The binder covered a largely aromatic surface of a SnoaL-like domain-containing protein from Gammaproteobacteria, where tyrosines, phenylalanines and tryptophans lay beside an arginine-bearing helix.

Target sequence: MKYYLSILLTLCCLLSPSANASQTCDAECQLPQIHAYFKALDKVSQSGSSEQDVDDFLGLLHPNVNYIHLEYGANFDRASWRSAFIRNIARGAYQQPKEQRVLNYIVGKNHVAVEYAHGSIQPDGQWQQEQPLLVLFGFTDGKISLVKELW

Starting binder sequence: MDLFAGLPRESKRAIHDFLDGGEDMNDSNIDAVFNDPAFNSVSPETKRKLADYLKTQRDNPERLKEELIDSPL

Here is the predicted structure of the unmutated complex.
Amino acid sequence: MKYYLSILLTLCCLLSPSANASQTCDAECQLPQIHAYFKALDKVSQSGSSEQDVDDFLGLLHPNVNYIHLEYGANFDRASWRSAFIRNIARGAYQQPKEQRVLNYIVGKNHVAVEYAHGSIQPDGQWQQEQPLLVLFGFTDGKISLVKELW
Amino acid sequence: MDLFAGLPRESKRAIHDFLDGGEDMNDSNIDAVFNDPAFNSVSPETKRKLADYLKTQRDNPERLKEELIDSPL
């Protein structure tokens, strides 16, 4: 009994997670988060979306996330991005359901460039895709910390 | 209704540049925005609605810029 307890305690210490576990988030970590991002954003961007949908979306991201759209002058932190979504909901901006699909990507150092498009399923069941768009995702501490729209 | 959300990107940019440029928002200057080639694919009816919206909201140019800034979301 004493030897088994000693062995068990030693084994537990040896199985303890490393305090310096990997600090990198590679493509296998990054790409699922990008797909989750677009899925949650689709939920926000539809008629009848709620503040909870916005908070669920933002909850996928780094606390210090920054959204940039230079052509439109948008430069949001998490709080101001939340407020912008709430303003859009309040003004009825989300009238037609659309979804966003990833078309292609290029993985860089702590960044992924993504080609995506909005689109919709037509009454005949066919996908109607809009013009492709370019977005850059940046990662900090294994989470999306930058969304830079390049359109 | 969000008149900005359905616009081509070049059309949104032209409106943004007008709002940010500090020009007097009189009727003539507002109407002239929609002569820009950036609106070639926009219907006359939509241009008319946009011009009327800018004219009715011109006392609040910062709110108009906010709506436009939010429109990509």
């Amino acid at each position: 009994m004493k030897y088994y307890l000693s062995i068990l305690l030693t084994l537990c210490c040896l199985l303890s997670p490393s305090a310096n576990a990997s600090q990198t988030c590679d493509a296998e970590c990054q790409l699922p988060q990008i797909h989750a991002y677009f899925k949650a954003l689709d939920k926000v961007s539809q008629s009848g979306s709620s503040e909870q949908d916005v908070d669920d979306f933002l909850g996928l991201l780094h606390p210090n996330v920054n959204y940039i759209h230079l052509e439109y002058g948008a430069n949001f932190d998490r709080a101001s991005w939340r407020s912008a979504f709430i303003r859009n909901i309040a003004r009825g901006a989300y009238q037609q359901p659309k979804e966003q699909r990833v078309l292609n990507y290029i993985v860089g150092k702590n960044h992924v460039a993504v080609e995506y498009a909005h689109g919709s399923i037509q009454p005949d069941g066919q996908w109607q895709q809009e013009q492709p768009l370019l977005v850059l995702f940046g990662f900090t501490d294994g989470k999306i910390s930058l969304v830079k729209e390049l359109w | 209704m969000d008149l900005f959300a359905g616009l081509p990107r070049e059309s949104k940019r032209a409106i943004h540049d007008f709002l940010d440029g500090g020009e007097d928002m009189n009727d003539s200057n507002i109407d002239a925005v929609f002569n820009d080639p950036a609106f070639n694919s926009v219907s006359p009816e939509t241009k008319r609605k946009l011009a009327d919206y800018l004219k009715t909201q011109r006392d609040n140019p910062e709110r108009l810029k906010e709506e436009l800034i939010d429109s990509p979301l």

The binder's first helix met target Glu71, Tyr72 and Trp151, while its fourth helix presented acidic side chains to target Arg87 and Arg91. Its last residue reached into an aromatic pocket. All structures and binding effects described here were inferred by computation, not measured.

Round 1 made the substitution D2S near the binder's N-terminus, where Asp2 rested against target Ala93. Predicted binding was essentially unchanged, and the starting design was retained. Ser2 formed a backbone-to-backbone hydrogen bond with target Arg91, perhaps trading one modest contact for another.

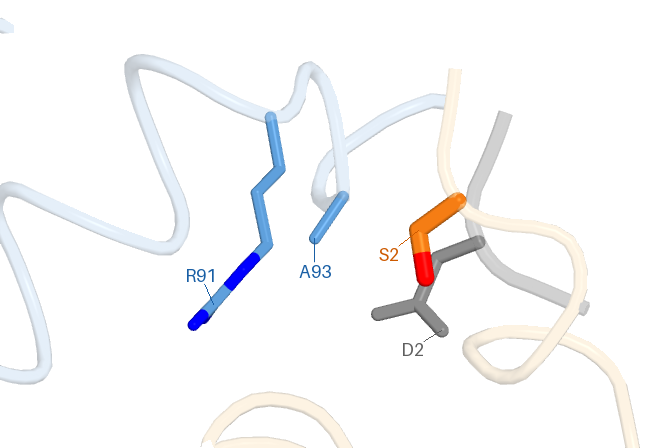
D2S beside target Arg91 and Ala93, with the old side chain in gray, the new one in orange and target residues in blue. Dashes in these pictures mark polar contacts in a single prediction; the discussion ignores those that don't recur across predictions.

Round 2 combined K12F and E66F. Binder Lys12 had touched target Tyr72, and Glu66 had formed salt bridges with target Arg87 and Arg91. The variant was predicted to bind far more weakly. It could not be placed reliably on the target, so the effects of added bulk and lost charges remained unresolved.

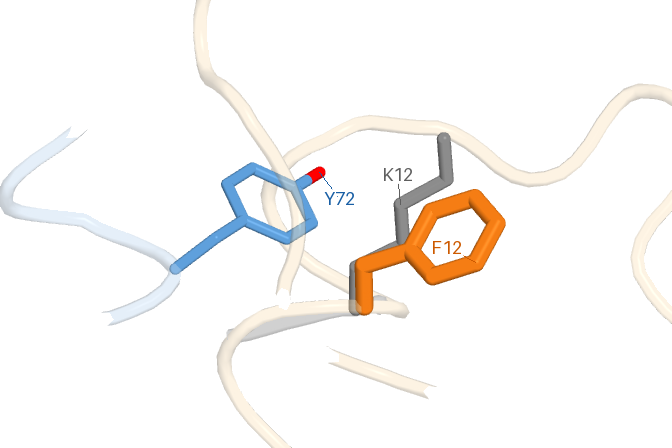
K12F near target Tyr72, with the variant overlaid on the earlier design's pose.

Round 3 paired R9M with L73V. Binder Arg9 had lain against target Trp151, while Leu73 occupied the pocket formed by target Tyr67, Phe76, Trp81, Ala84 and Phe85. The pair was inferior by the score. Both new residues kept the same partners, but binder Ile69 lost contact with target Gly73 and Phe76. The shorter valine may have shifted the fourth helix, although R9M could also have contributed.

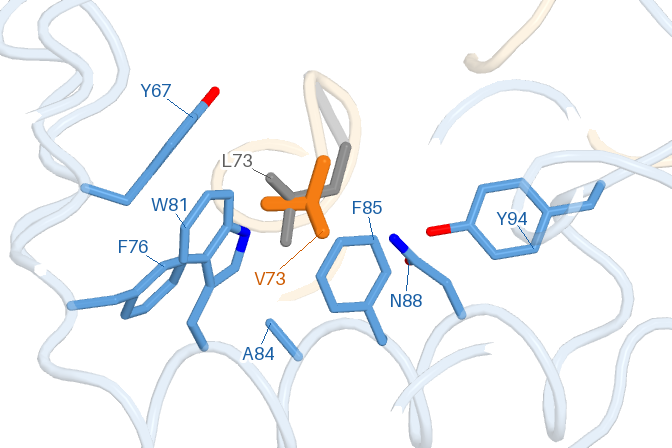
L73V among target Tyr67, Phe76, Trp81, Ala84 and Phe85.

In round 4, K12L replaced the first-helix lysine next to target Tyr72. It was expected neither to help nor to hurt, and was not kept. Leu12 still touched the ring, suggesting that this contact did not need a positive charge.

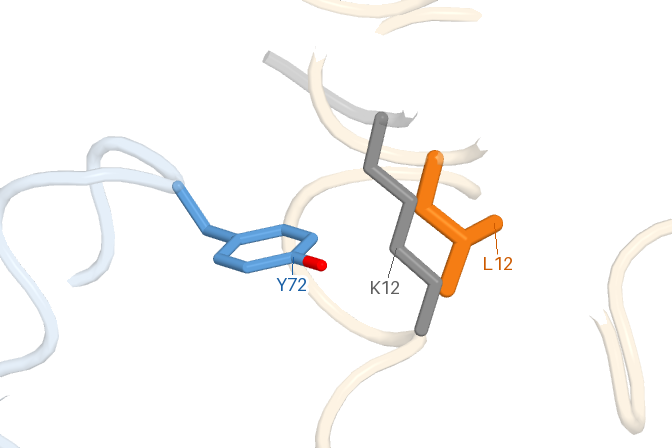
K12L beside target Tyr72.

Round 5 introduced R9T and L73Q, changing the binder's arginine on target Trp151 and its leucine in the aromatic pocket. Together they were expected to hurt greatly. No dependable bound structure emerged, and the loss could not be assigned to either substitution.

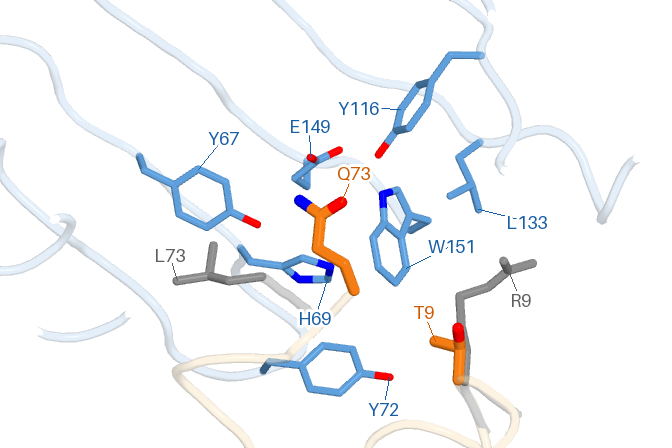
L73Q and R9T overlaid on the earlier design's pose, near target Tyr67, His69, Tyr72 and Trp151.

Round 6 tested L68Q in the fourth helix, where binder Leu68 only grazed target Tyr72. This variant was far inferior by the score, and its position on the target was uncertain. Because the leucine made so little direct contact, it may have supported the binder's own fold in a way that polar glutamine could not.

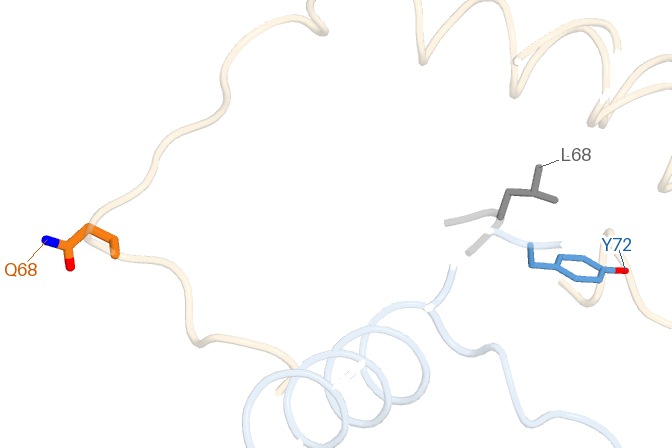
L68Q near target Tyr72, superimposed on the earlier design's pose.

In round 7, S71I altered another fourth-helix residue in marginal contact with target Tyr72. Much weaker binding was predicted. There was no reliable complex to inspect, but a bulky, branched isoleucine might not have fitted the space available to serine.

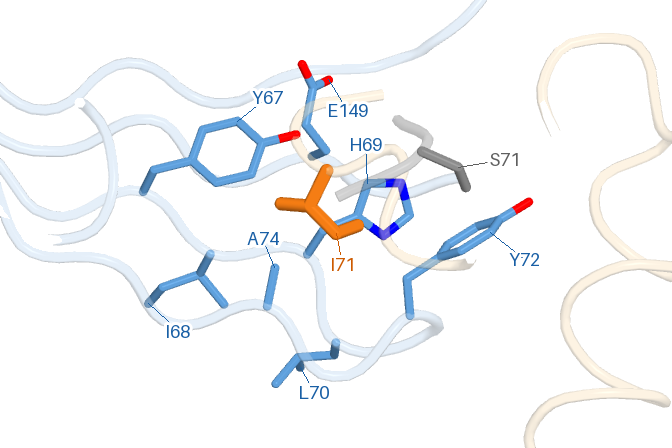
S71I laid onto the earlier design's pose, near target His69, Leu70, Tyr72 and Ala74.

Round 8 changed the binder's last two residues through P72L and L73Q. Pro72 had contacted target His69, Tyr72 and Trp151, and Leu73 had occupied the aromatic pocket. The variant was predicted to bind far more tightly and became the best design so far. Binder Leu72 lay against target Tyr72 and Trp151. Gln73 hydrogen-bonded to target Tyr67 and Trp81, still touched Phe76 and Phe85, and kept the backbone hydrogen bond to Tyr94. Elsewhere, binder Arg13 and Ile69 gained contact with target Tyr72, while binder Lys12 lost it.

The glutamine amide plausibly satisfied polar groups on the pocket's rings, and replacing proline may have let the helix end settle more favorably. Neither substitution was tested alone, however, and L73Q had fared poorly alongside R9T, so glutamine did not ensure a gain.

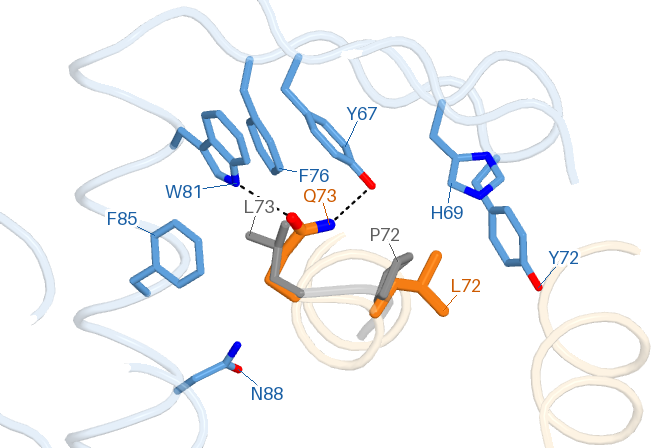
P72L and L73Q with target Tyr67, His69, Tyr72, Phe76, Trp81 and Phe85.

Round 9 applied L72M and Q73Y to that design, replacing the leucine on target Tyr72 and Trp151 and the glutamine bonded to target Tyr67 and Trp81. By the score, the result was far inferior. Its binding mode was unresolved; tyrosine may have been too large for the pocket, though an effect of methionine could not be excluded.

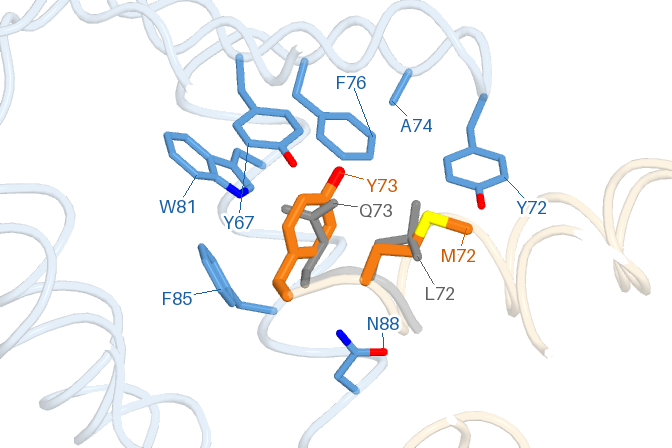
Q73Y and L72M with target Tyr67, Tyr72, Phe76, Trp81 and Phe85.

Round 10 repeated D2S, now with binder Asp2 touching target Ala93 and forming a salt bridge with Arg91. Tighter binding was predicted, and the substitution joined P72L and L73Q in the best design so far. Ser2 touched both target residues without the salt bridge, so the contacts did not explain the gain. The contrast with round 1 suggested a dependence on the rest of the interface.

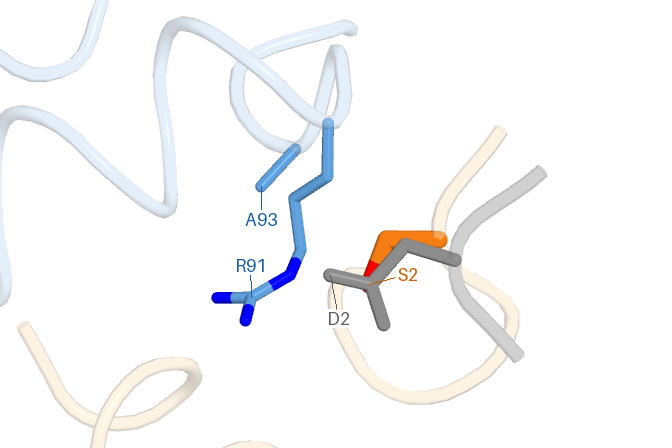
D2S next to target Arg91 and Ala93.

In round 11, D70E lengthened an acidic side chain in the fourth helix. Binder Asp70 had touched target Ala84, paired with Arg87 and Arg91, and made a backbone hydrogen bond to Asn88. The substitution was expected to hurt. Glu70 preserved these interactions and also pressed against target Arg87, but binder Glu66 lost its hold on that arginine. The extra methylene may have crowded an arrangement better suited to aspartate.

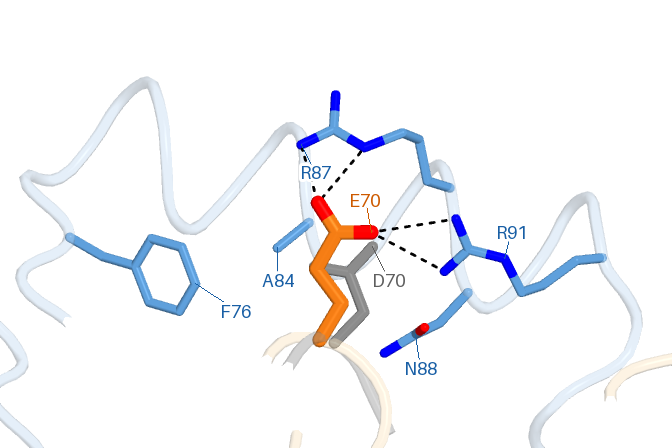
D70E with target Phe76, Ala84, Arg87, Asn88 and Arg91.

Round 12 made E23A in a binder loop with no persistent target contact. The variant was about equal by the score and was not adopted. Ala23 also stayed clear of the target, consistent with a position outside the interface.

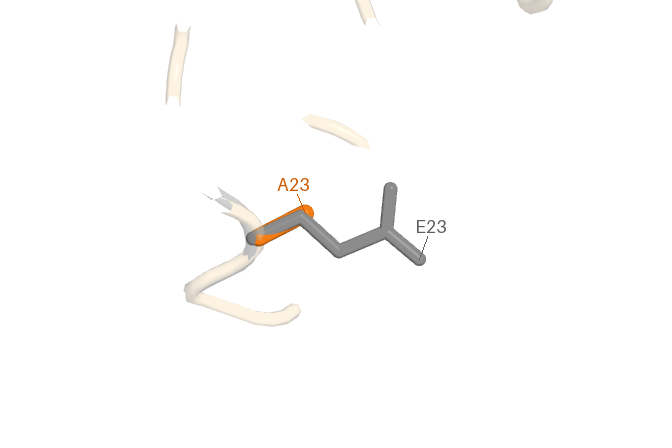
E23A, with no target residue close enough to be drawn.

Round 13 brought together R13F and E66Y. Binder Arg13 had formed a salt bridge with target Glu71 and leaned on Tyr72, while binder Glu66 paired with target Arg87. The design was predicted to bind much more weakly and had no trustworthy placement. Neither aromatic residue could have preserved a salt bridge, but their separate costs were unknown.

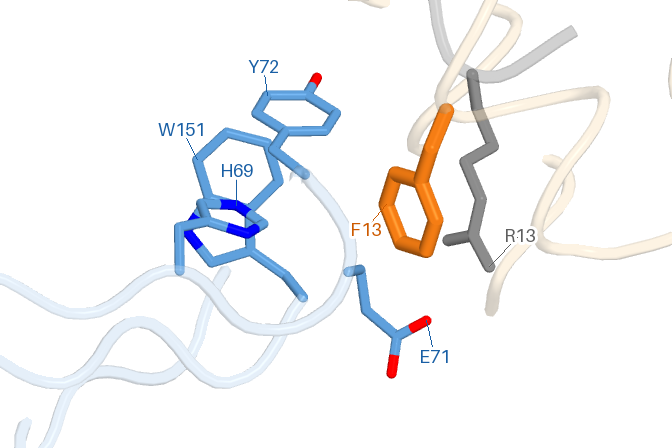
R13F with target His69, Glu71, Tyr72 and Trp151.

In round 14, E66G and L72Q replaced the binder's glutamate on target Arg87 and its leucine on target Tyr72. The combination was expected to hurt severely. Gly66 made no lasting contact, whereas binder Gln72 hydrogen-bonded to target Tyr72 and touched Trp151. Binder His16 lost its hydrogen bond to the backbone of that tyrosine. Glycine may have loosened the helix, or position 72 may have favored a nonpolar side chain.

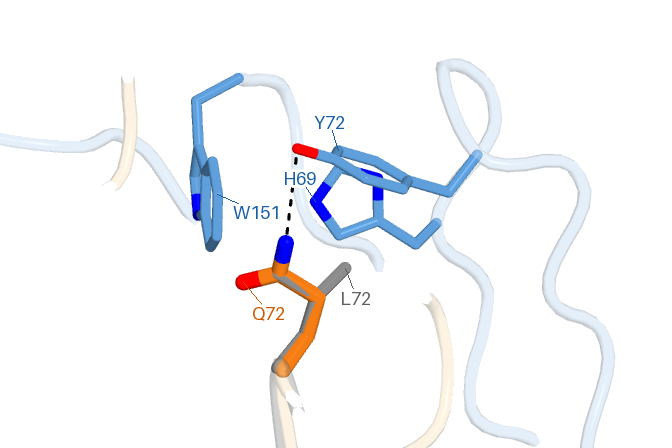
L72Q with target His69, Tyr72 and Trp151.

Round 15 used E66V alone, again removing the glutamate paired with target Arg87. Predicted binding stayed about level, and Glu66 was retained. Val66 scarcely reached the arginine, implying that this salt bridge was dispensable and that its loss alone did not explain rounds 11, 13 or 14.

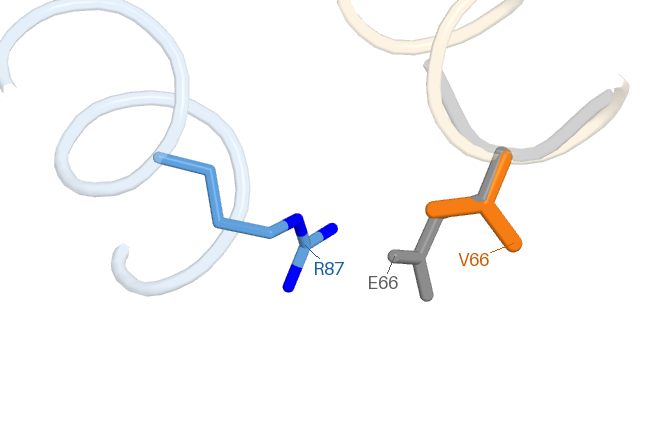
E66V beside target Arg87.

Round 16 placed K12Y and H16N in the first helix. Binder Lys12 had only brushed target Tyr72, while His16 lay against that residue and hydrogen-bonded to its backbone. The variant was predicted to bind more weakly. Both new side chains touched the target tyrosine, but the hydrogen bond from position 16 and the ring's contact with binder Arg13 disappeared. A new bond from binder Lys65 to the same backbone apparently did not compensate.

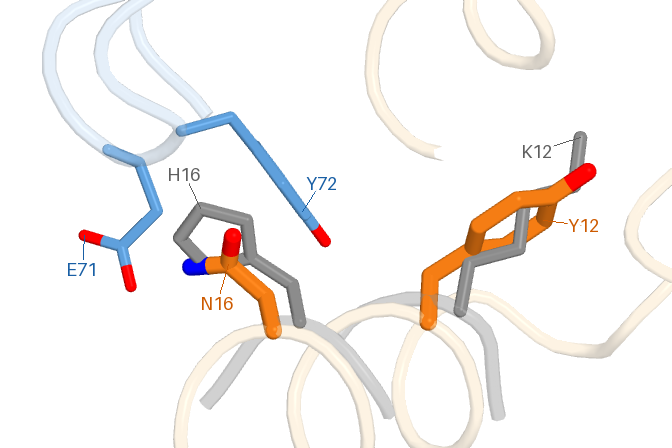
H16N and K12Y with target Glu71 and Tyr72.

The best design overall came from round 10. It carried D2S, P72L and L73Q, had a confidently modelled interface, and was predicted to bind far more tightly than the starting design.

Final binder sequence: MSLFAGLPRESKRAIHDFLDGGEDMNDSNIDAVFNDPAFNSVSPETKRKLADYLKTQRDNPERLKEELIDSLQ

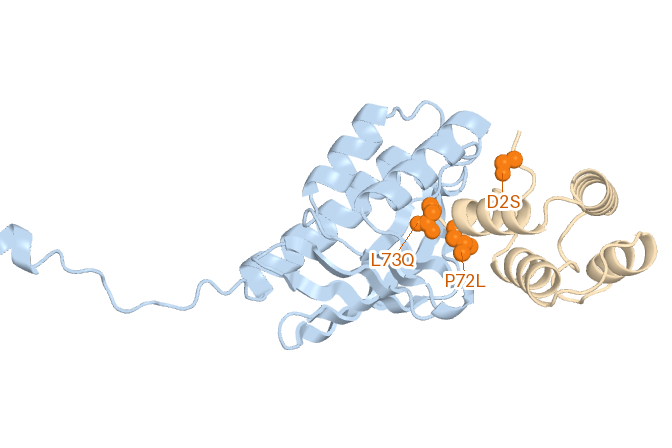
The final complex, with the target in pale blue, the binder in pale orange and side chains that differ from the start as orange spheres.

Overall, the predictions favored leucine at binder position 72 together with glutamine at 73, combining nonpolar contact on target Tyr72 with hydrogen bonds to target Tyr67 and Trp81. Binder Arg13, His16 and Ile69 also surrounded target Tyr72, with Arg13 bridging to target Glu71, and binder Arg9 rested on target Leu133 and Trp151. Aspartate was preferred to glutamate at binder position 70, facing the target's arginines, and serine helped at position 2 once the C-terminus had changed. The binder tolerated leucine at 12, alanine at 23 and valine at 66. The predictions disfavored polar glutamine at 68 and bulky isoleucine at 71. On the less certain evidence of paired substitutions, they also argued against replacing Arg9, Arg13 or His16, and against glycine or aromatics at 66, glutamine at 72, and valine or tyrosine at 73.